Changing a nanobody against a very-short-patch-repair endonuclease

The target was a very-short-patch-repair endonuclease from Micrococcaceae, or possibly one domain of it.

Target sequence: MVIHALRCLPELEALVMVQSAVSQALLSTEFLRSKLPGNRNGKVRETLLLVLPRADSLLEVLAHTHFTRAGLRVRMHVDVPGVGEVDCLVNECLIVELDGGTHLEGKQVKKDQYRNNAGMRGGLLTLRYYYVDVVHHPERMVAEVLTVLLNREVGRYAPARYAPGWVPPS

Starting nanobody, numbered sequentially along the chain: QVKLEESGGGLVQAGGSLRLSCAASGRSFSRLTFGWFRQTPGKERELVAAISAGFGSTHYADSVKGRFTISRDNAKSTVYLQMNSLKPEDTAVYYCAALDLRRNSFYWGPGTQVTVSS

Predicted starting complex, target first:
Amino acid sequence: MVIHALRCLPELEALVMVQSAVSQALLSTEFLRSKLPGNRNGKVRETLLLVLPRADSLLEVLAHTHFTRAGLRVRMHVDVPGVGEVDCLVNECLIVELDGGTHLEGKQVKKDQYRNNAGMRGGLLTLRYYYVDVVHHPERMVAEVLTVLLNREVGRYAPARYAPGWVPPS
Amino acid sequence: QVKLEESGGGLVQAGGSLRLSCAASGRSFSRLTFGWFRQTPGKERELVAAISAGFGSTHYADSVKGRFTISRDNAKSTVYLQMNSLKPEDTAVYYCAALDLRRNSFYWGPGTQVTVSS
């Protein structure tokens, strides 16, 4: 079923199925790659490169995929000194947090509160996105992230302040 | 690495249209993200429009939404800014910018003047 999905379904649908199997430790990317040799499977092997074995949720895989396709440099599950582990670090200067839920013990958190909490954490700009943003409006999410990064390049924001001794990759 | 050259600027009457072009030379055009910025004397450059690699996701400043359209032609290695319903406040030097995030590189063109007369 998983090999068939890689060959026959649209890339994102295939990615969802494969990621689920890898996250459940039913299969490995190495095993799947061994079953897909040759030039005819080149596109399918590219889909396997989008699988994130450490991903905690489908939202992480989808957000990573959308940012990567947009030409953004994305690291997942980054330990930022003074902040802790963040979901995404985009271009080494922008924290992106992903939240799949809207229900906490019978309470609902307003989405405008989460979106209005874009700010600074540990000297880095931070944006937060929810399920609806990642799944239903990925182009809007990408455009907002891109806008922040471009405005940062022209000096619209304070320079990133990294913890002493932490040097982001060049 | 990447060289950018804008063209298509000039003088136009309010309500008119111009199309700016940004020709890129170098490799990896399809992997680059592009933006158009503008600058008036005494002010900082402001982002006008942007277009991503991949999706081609677009962003527009509020002041130009519905009037300006950014597009790219990967086969011609060119980015366009279609500017309609021009206003005197659109008068500025317009700069094309390219962002290569894989190399942490940011490239500017020399700019092209757009002047909108009332």

All structures and outcomes here were computed rather than measured, so every statement about binding is a prediction from a modelled interface.

The first mutant was R31V+F55M, and the model suggested that it left affinity for the target about where it was. The swaps removed a positive charge from the binder's CDR1 and exchanged an aromatic ring in CDR2 for a flexible chain. Neither the start nor the mutant had a reliable placement on the target, so there were no contacts to compare. The start remained the reference, the best design so far.

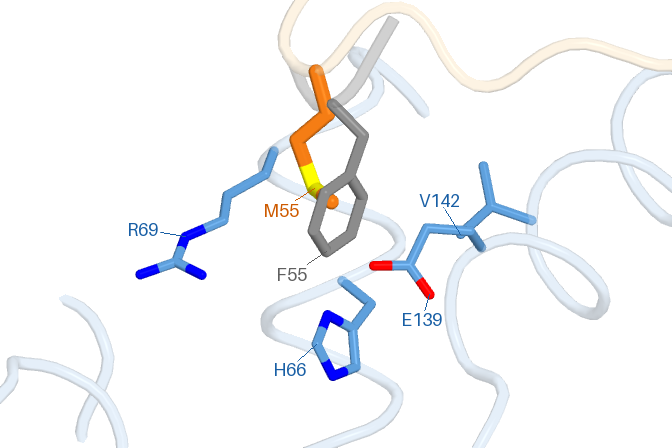
F55M near target His66, Arg69, Glu139 and Val142, with the old side chain gray, the new one orange and target residues blue. Only one of the repeated predictions is pictured each time, with dashes for its possible hydrogen bonds; the description keeps to bonds found in a majority of the models.

For S52L+L99R, predicted affinity went down. A small polar residue in CDR2 became larger and hydrophobic, while a hydrophobic one in CDR3 became charged. Either change could be costly in a buried position, but without a dependable pose the cause stayed unknown, and both swaps were dropped.

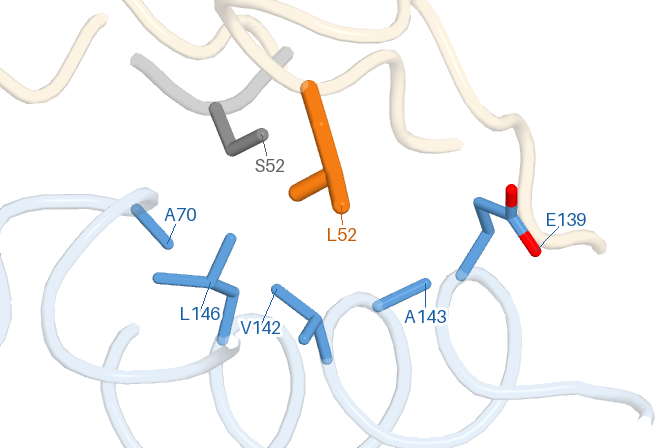
S52L with target Ala70, Glu139, Val142, Ala143 and Leu146.

With A53W+N104H, modelled binding weakened. Both swaps introduced rings, a bulky indole in CDR2 and an imidazole in CDR3. The nanobody still found no convincing position, so the loss could not be traced to any contact. The reference stayed the same.

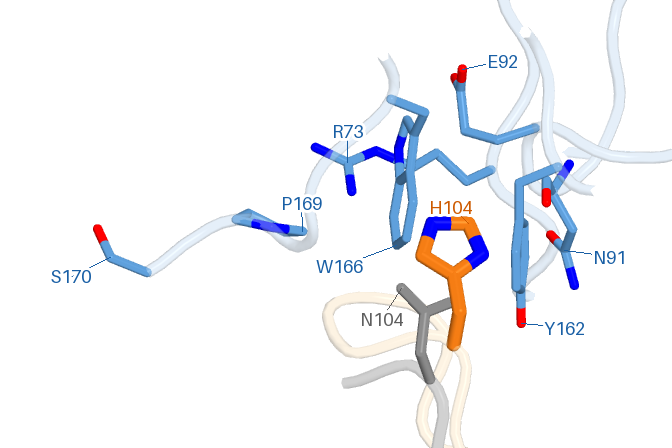
N104H with target Arg73, Asn91, Glu92, Tyr162, Trp166 and Pro169.

A53F+L101F probably impaired binding, according to the prediction, and was set aside. It added phenyl rings to CDR2 and CDR3, again without a trustworthy pose. An aromatic residue at binder position 53 had now appeared in two poorer mutants, though each time with a second swap that might have been responsible.

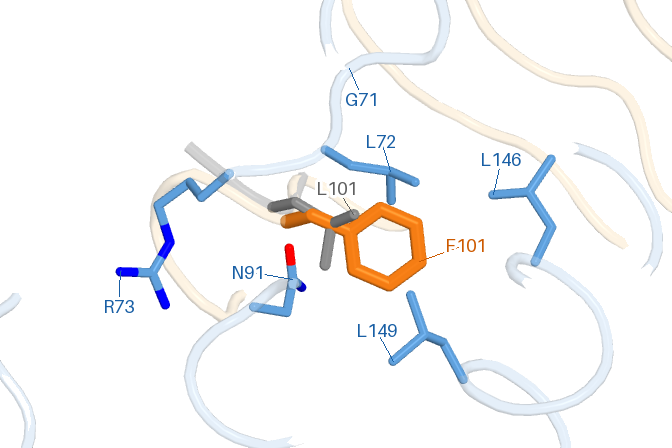
L101F with target Gly71, Leu72, Arg73, Asn91, Leu146 and Leu149.

As far as predicted binding went, L101I was neutral. This CDR3 swap kept the size and hydrophobicity of the side chain and moved its branch closer to the backbone. The placement remained uncertain, and the reference kept Leu101.

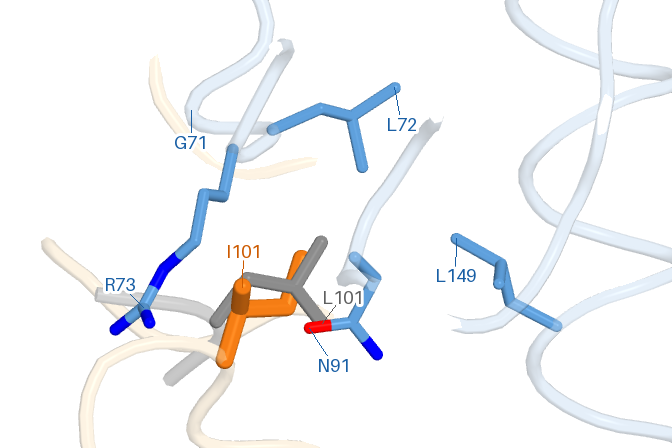
L101I with target Gly71, Leu72, Arg73, Asn91 and Leu149.

The model suggested that T58I left affinity essentially unchanged. Where the binder's CDR2 threonine had no reliable contacts, the more hydrophobic isoleucine just grazed target Ala143 in a helix. So light a touch would bury little surface, which may explain the lack of effect. The swap was not kept.

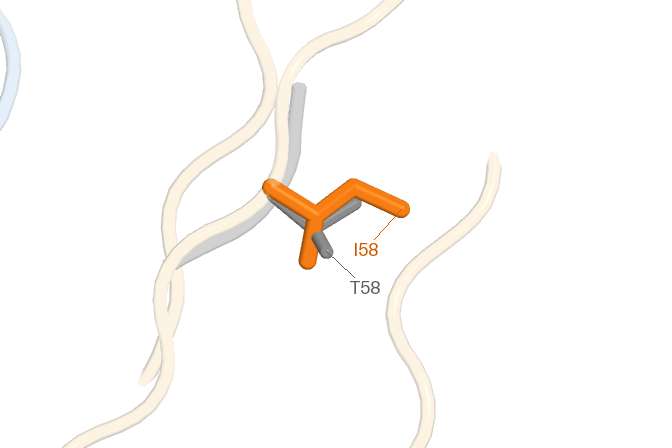
T58I, with no target residue near enough to be drawn.

G54V+F106W registered a fall in computed affinity. Valine restricted the backbone where CDR2 had a flexible glycine, and tryptophan enlarged an aromatic residue in CDR3. No credible complex emerged to show which mattered, and neither was retained.

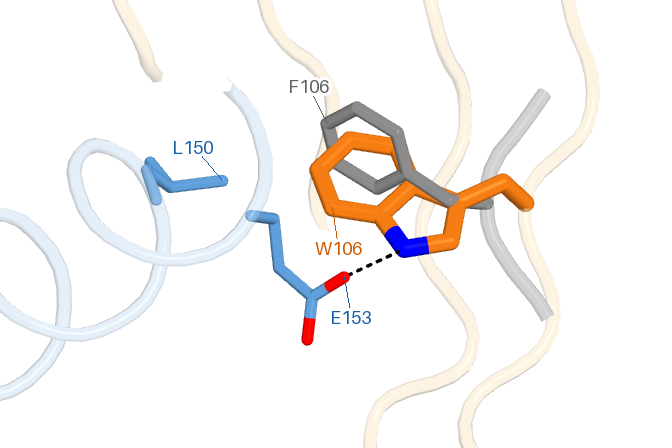
F106W with target Leu150 and Glu153.

With S57D+F106L, predicted binding weakened too. CDR2 gained a negative charge and CDR3 lost a ring. Both a larger and a smaller replacement for the binder's Phe106 had now been part of poorer mutants, but the accompanying swaps and unresolved poses prevented a firm conclusion. The start was still the reference.

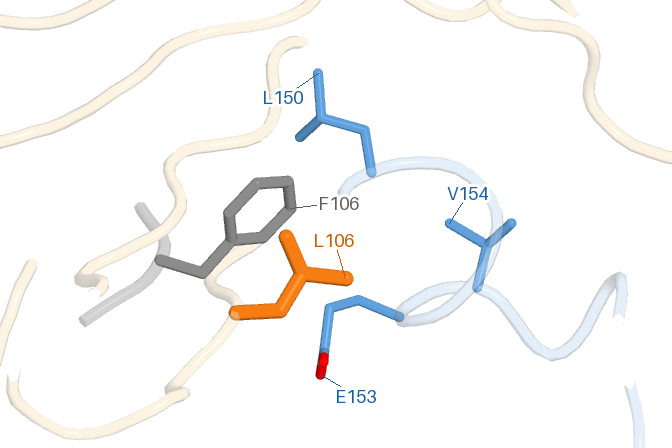
S57D+F106L at binder position 106, with target Leu150, Glu153 and Val154.

F55L+R102Y probably improved binding, and by a large margin in the model. The nanobody now took up a defined position. In CDR2, Leu55 lay against Arg69 of a target helix, and the two residues formed a hydrogen bond between their backbones. In CDR3, Tyr102 rested on Pro169 in a target loop.

Aromatic rings often pair well with proline, and removing an arginine may have eased the approach to a surface with arginines of its own. Leucine could also have fitted against Arg69 better than phenylalanine or the methionine tried earlier. The two swaps were never separated, however, so the gain belonged to the pair. This mutant became the reference.

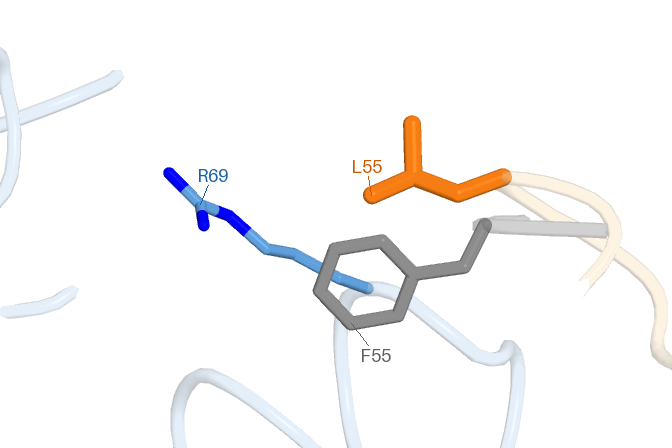
F55L beside target Arg69, with the old binder laid onto the new pose.

For modelled binding, S52Y+S57D was strongly detrimental. In the reference, the binder's Ser52 sat against target Ala70 and Leu146, while Ser57 lightly brushed Ala70, Val142 and Leu146. The mutant lost the defined pose altogether. These CDR2 serines faced a hydrophobic patch on the target's helices, where tyrosine may have been too big and aspartate may have been poorly solvated. Either could have caused the loss, and both were discarded.

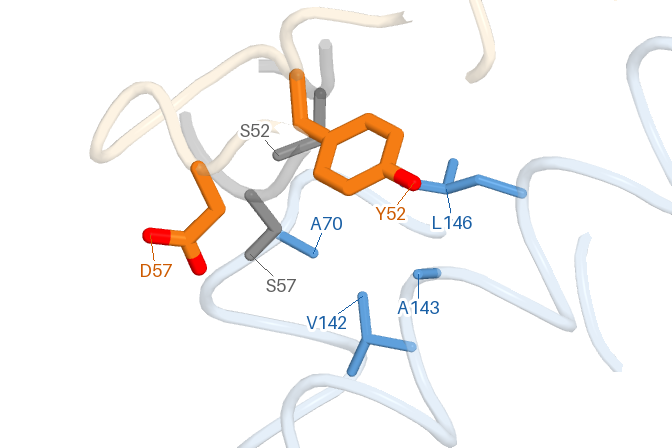
S52Y+S57D with target Ala70, Val142, Ala143 and Leu146.

The model suggested that S52W+N104Y left affinity far lower than in the reference. Again no reliable pose survived. Besides the contacts of Ser52, the binder gave up those of Asn104 in CDR3, which had hydrogen-bonded to the side chain and backbone of target Asn91. Asn104 had also packed against target Tyr162 and Trp166, with its own backbone bonded to Tyr162.

Tyrosine could hardly have reproduced the geometry of that short amide. Meanwhile leucine, tyrosine and tryptophan at binder position 52 had all appeared in poorer mutants, which pointed to limited room there, although none was tested alone. The reference was unchanged.

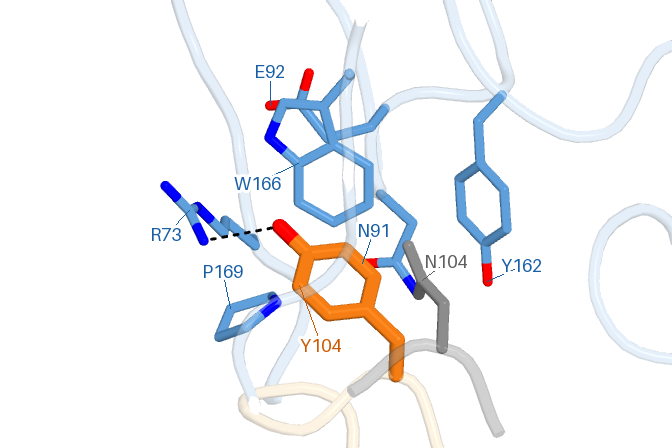
S52W+N104Y at binder position 104, with target Arg73, Asn91, Glu92, Tyr162, Trp166 and Pro169.

For S57N+T58V, predicted affinity went up. The faint contacts of the binder's Ser57 gave way to firmer packing of Asn57 on target Val142. Val58, like the threonine before it, only skimmed target Ala143. Asparagine is about the size of aspartate but uncharged, so it may have reached the hydrophobic helix at a smaller cost in lost hydration. The visible change was at position 57, but a contribution from valine could not be excluded. Both swaps entered the reference.

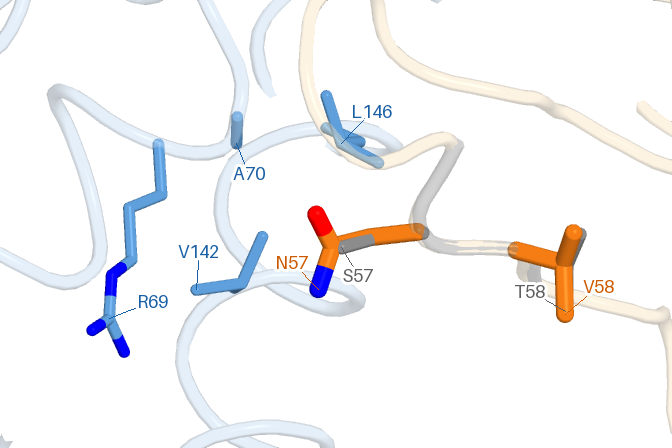
S57N+T58V with target Arg69, Ala70, Val142 and Leu146.

With L101S, computed binding improved. The binder's Leu101 had packed against target Leu72 and Asn91, both in loops. Serine kept the contact with Leu72 and made a hydrogen bond to Asn91, which a leucine side chain cannot do. This single swap could take the credit, and the likely reason was that it gave a polar target residue a polar partner. That reading also fitted the earlier isoleucine and phenylalanine, which lacked a hydroxyl and brought no gain, albeit in uncertain poses. Ser101 was carried forward.

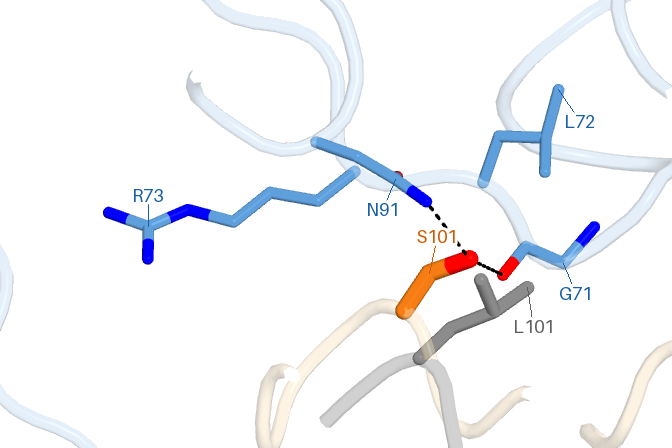
L101S with target Gly71, Leu72, Arg73 and Asn91.

A53W+Y102V probably impaired binding, the model indicated. The binder's Ala53 had shared a backbone hydrogen bond with target Ala70, and tryptophan replaced this with packing along Arg69, Ala70 and Gly71. The binder's Tyr102 had by now settled against target Leu72 and Arg73, with a hydrogen bond to the Leu72 backbone. Valine made only glancing contact with Arg73, Trp166 and Pro169. The added packing in CDR2 apparently did not make up for the lost bonds and the missing ring, so the reference stood.

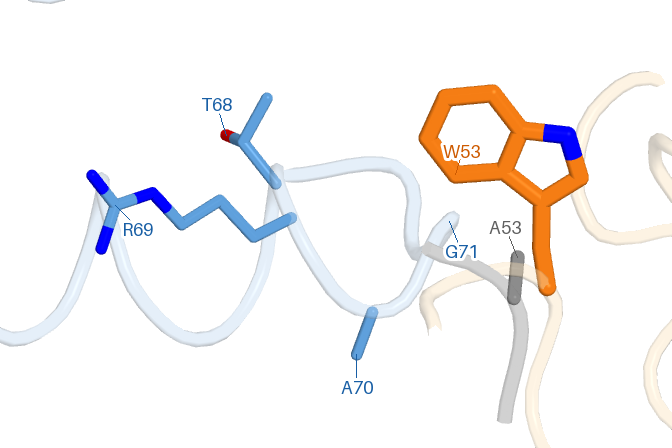
A53W+Y102V at binder position 53, with target Thr68, Arg69, Ala70 and Gly71.

In terms of predicted binding, G35A+Y102F was neutral. In CDR1, the added methyl group turned a marginal contact with target Leu150 into proper packing. Phe102 stayed against target Leu72 and Arg73 but had no hydroxyl to bond to the backbone. Elsewhere, the binder's Leu47 lost its contact with target Asn151, and Ala53 lost its bond to Ala70. Gains and losses may have cancelled. Taken with the valine mutant, this hinted that the ring at position 102 mattered more than its hydroxyl, though both comparisons involved a second swap. Neither change was adopted.

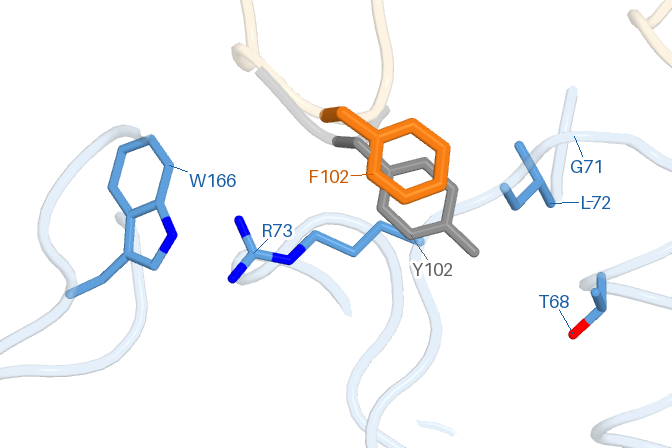
G35A+Y102F at binder position 102, with target Thr68, Gly71, Leu72, Arg73 and Trp166.

The model suggested that T33P+N57A left affinity roughly as before. In CDR1, Thr33 had packed on target Leu150, whereas proline met Gly71 and Leu146. Ala57 kept the contact with target Val142 and added Glu139 and Ala143. The binder's Ala50, Ala53 and Ser101 gained packing on target Leu146, Ala70 and Arg73 respectively, while Ser52 came away from Leu146. The contacts seemed to have been redistributed without net benefit, although position 57 evidently could accommodate another small, uncharged residue in this setting. The reference was retained.

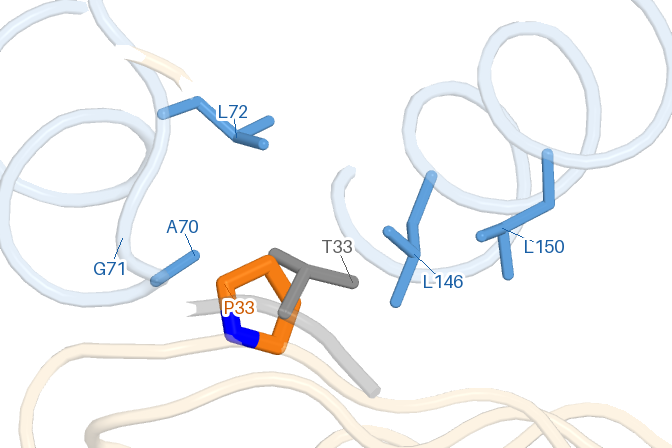
T33P+N57A at binder position 33, with target Ala70, Gly71, Leu72, Leu146 and Leu150.

The best design overall was therefore F55L+S57N+T58V+L101S+R102Y. It had a confidently modelled interface and was predicted to bind far better than the start.

Final nanobody: QVKLEESGGGLVQAGGSLRLSCAASGRSFSRLTFGWFRQTPGKERELVAAISAGLGNVHYADSVKGRFTISRDNAKSTVYLQMNSLKPEDTAVYYCAALDSYRNSFYWGPGTQVTVSS

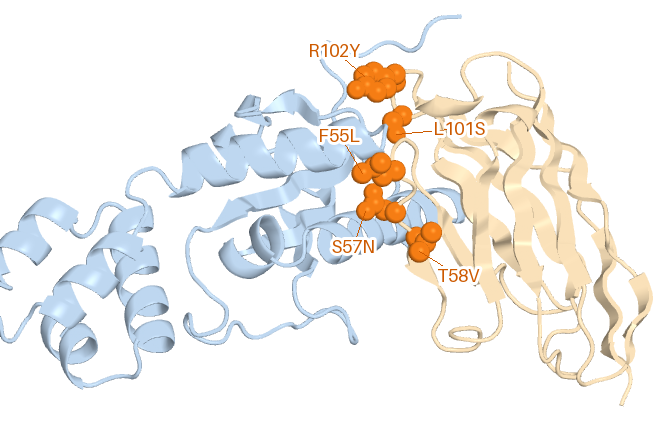
The whole final complex, with the target pale blue, the binder pale orange and side chains that differ from the start as orange spheres.

The predictions favored a binder that covered the target helix from Val142 to Val154, largely with hydrophobic side chains. The binder's framework did much of this, with Phe37 on target Leu150 and Val154, Leu47 on Thr147, Leu150 and Asn151, and Trp108 on Val154. From the CDRs, Thr33 met target Leu150, His59 met Thr147, Leu99 met Leu149 and Phe106 met Glu153. Just beyond the helix, target Arg156 formed a salt bridge with the binder's Glu44 and a hydrogen bond with the backbone of Arg45. These contacts described the final model, and none was tested by a single swap.

In CDR2, the predictions favored small residues at 52 and 53, close to target Ala70, and a compact, uncharged one at 57 against target Val142. Leu55 came with the largest gain, though it had no notable contact in the final model. In CDR3, they favored a small hydrogen-bonding residue at 101 for target Asn91, an aromatic ring at 102 against target Leu72 and Arg73, and the original asparagine at 104 beside target Trp166. The choices to avoid, all inferred from paired swaps, were bulk at 52 or 53, a negative charge at 57, loss of the ring at 102 and a ring at 104.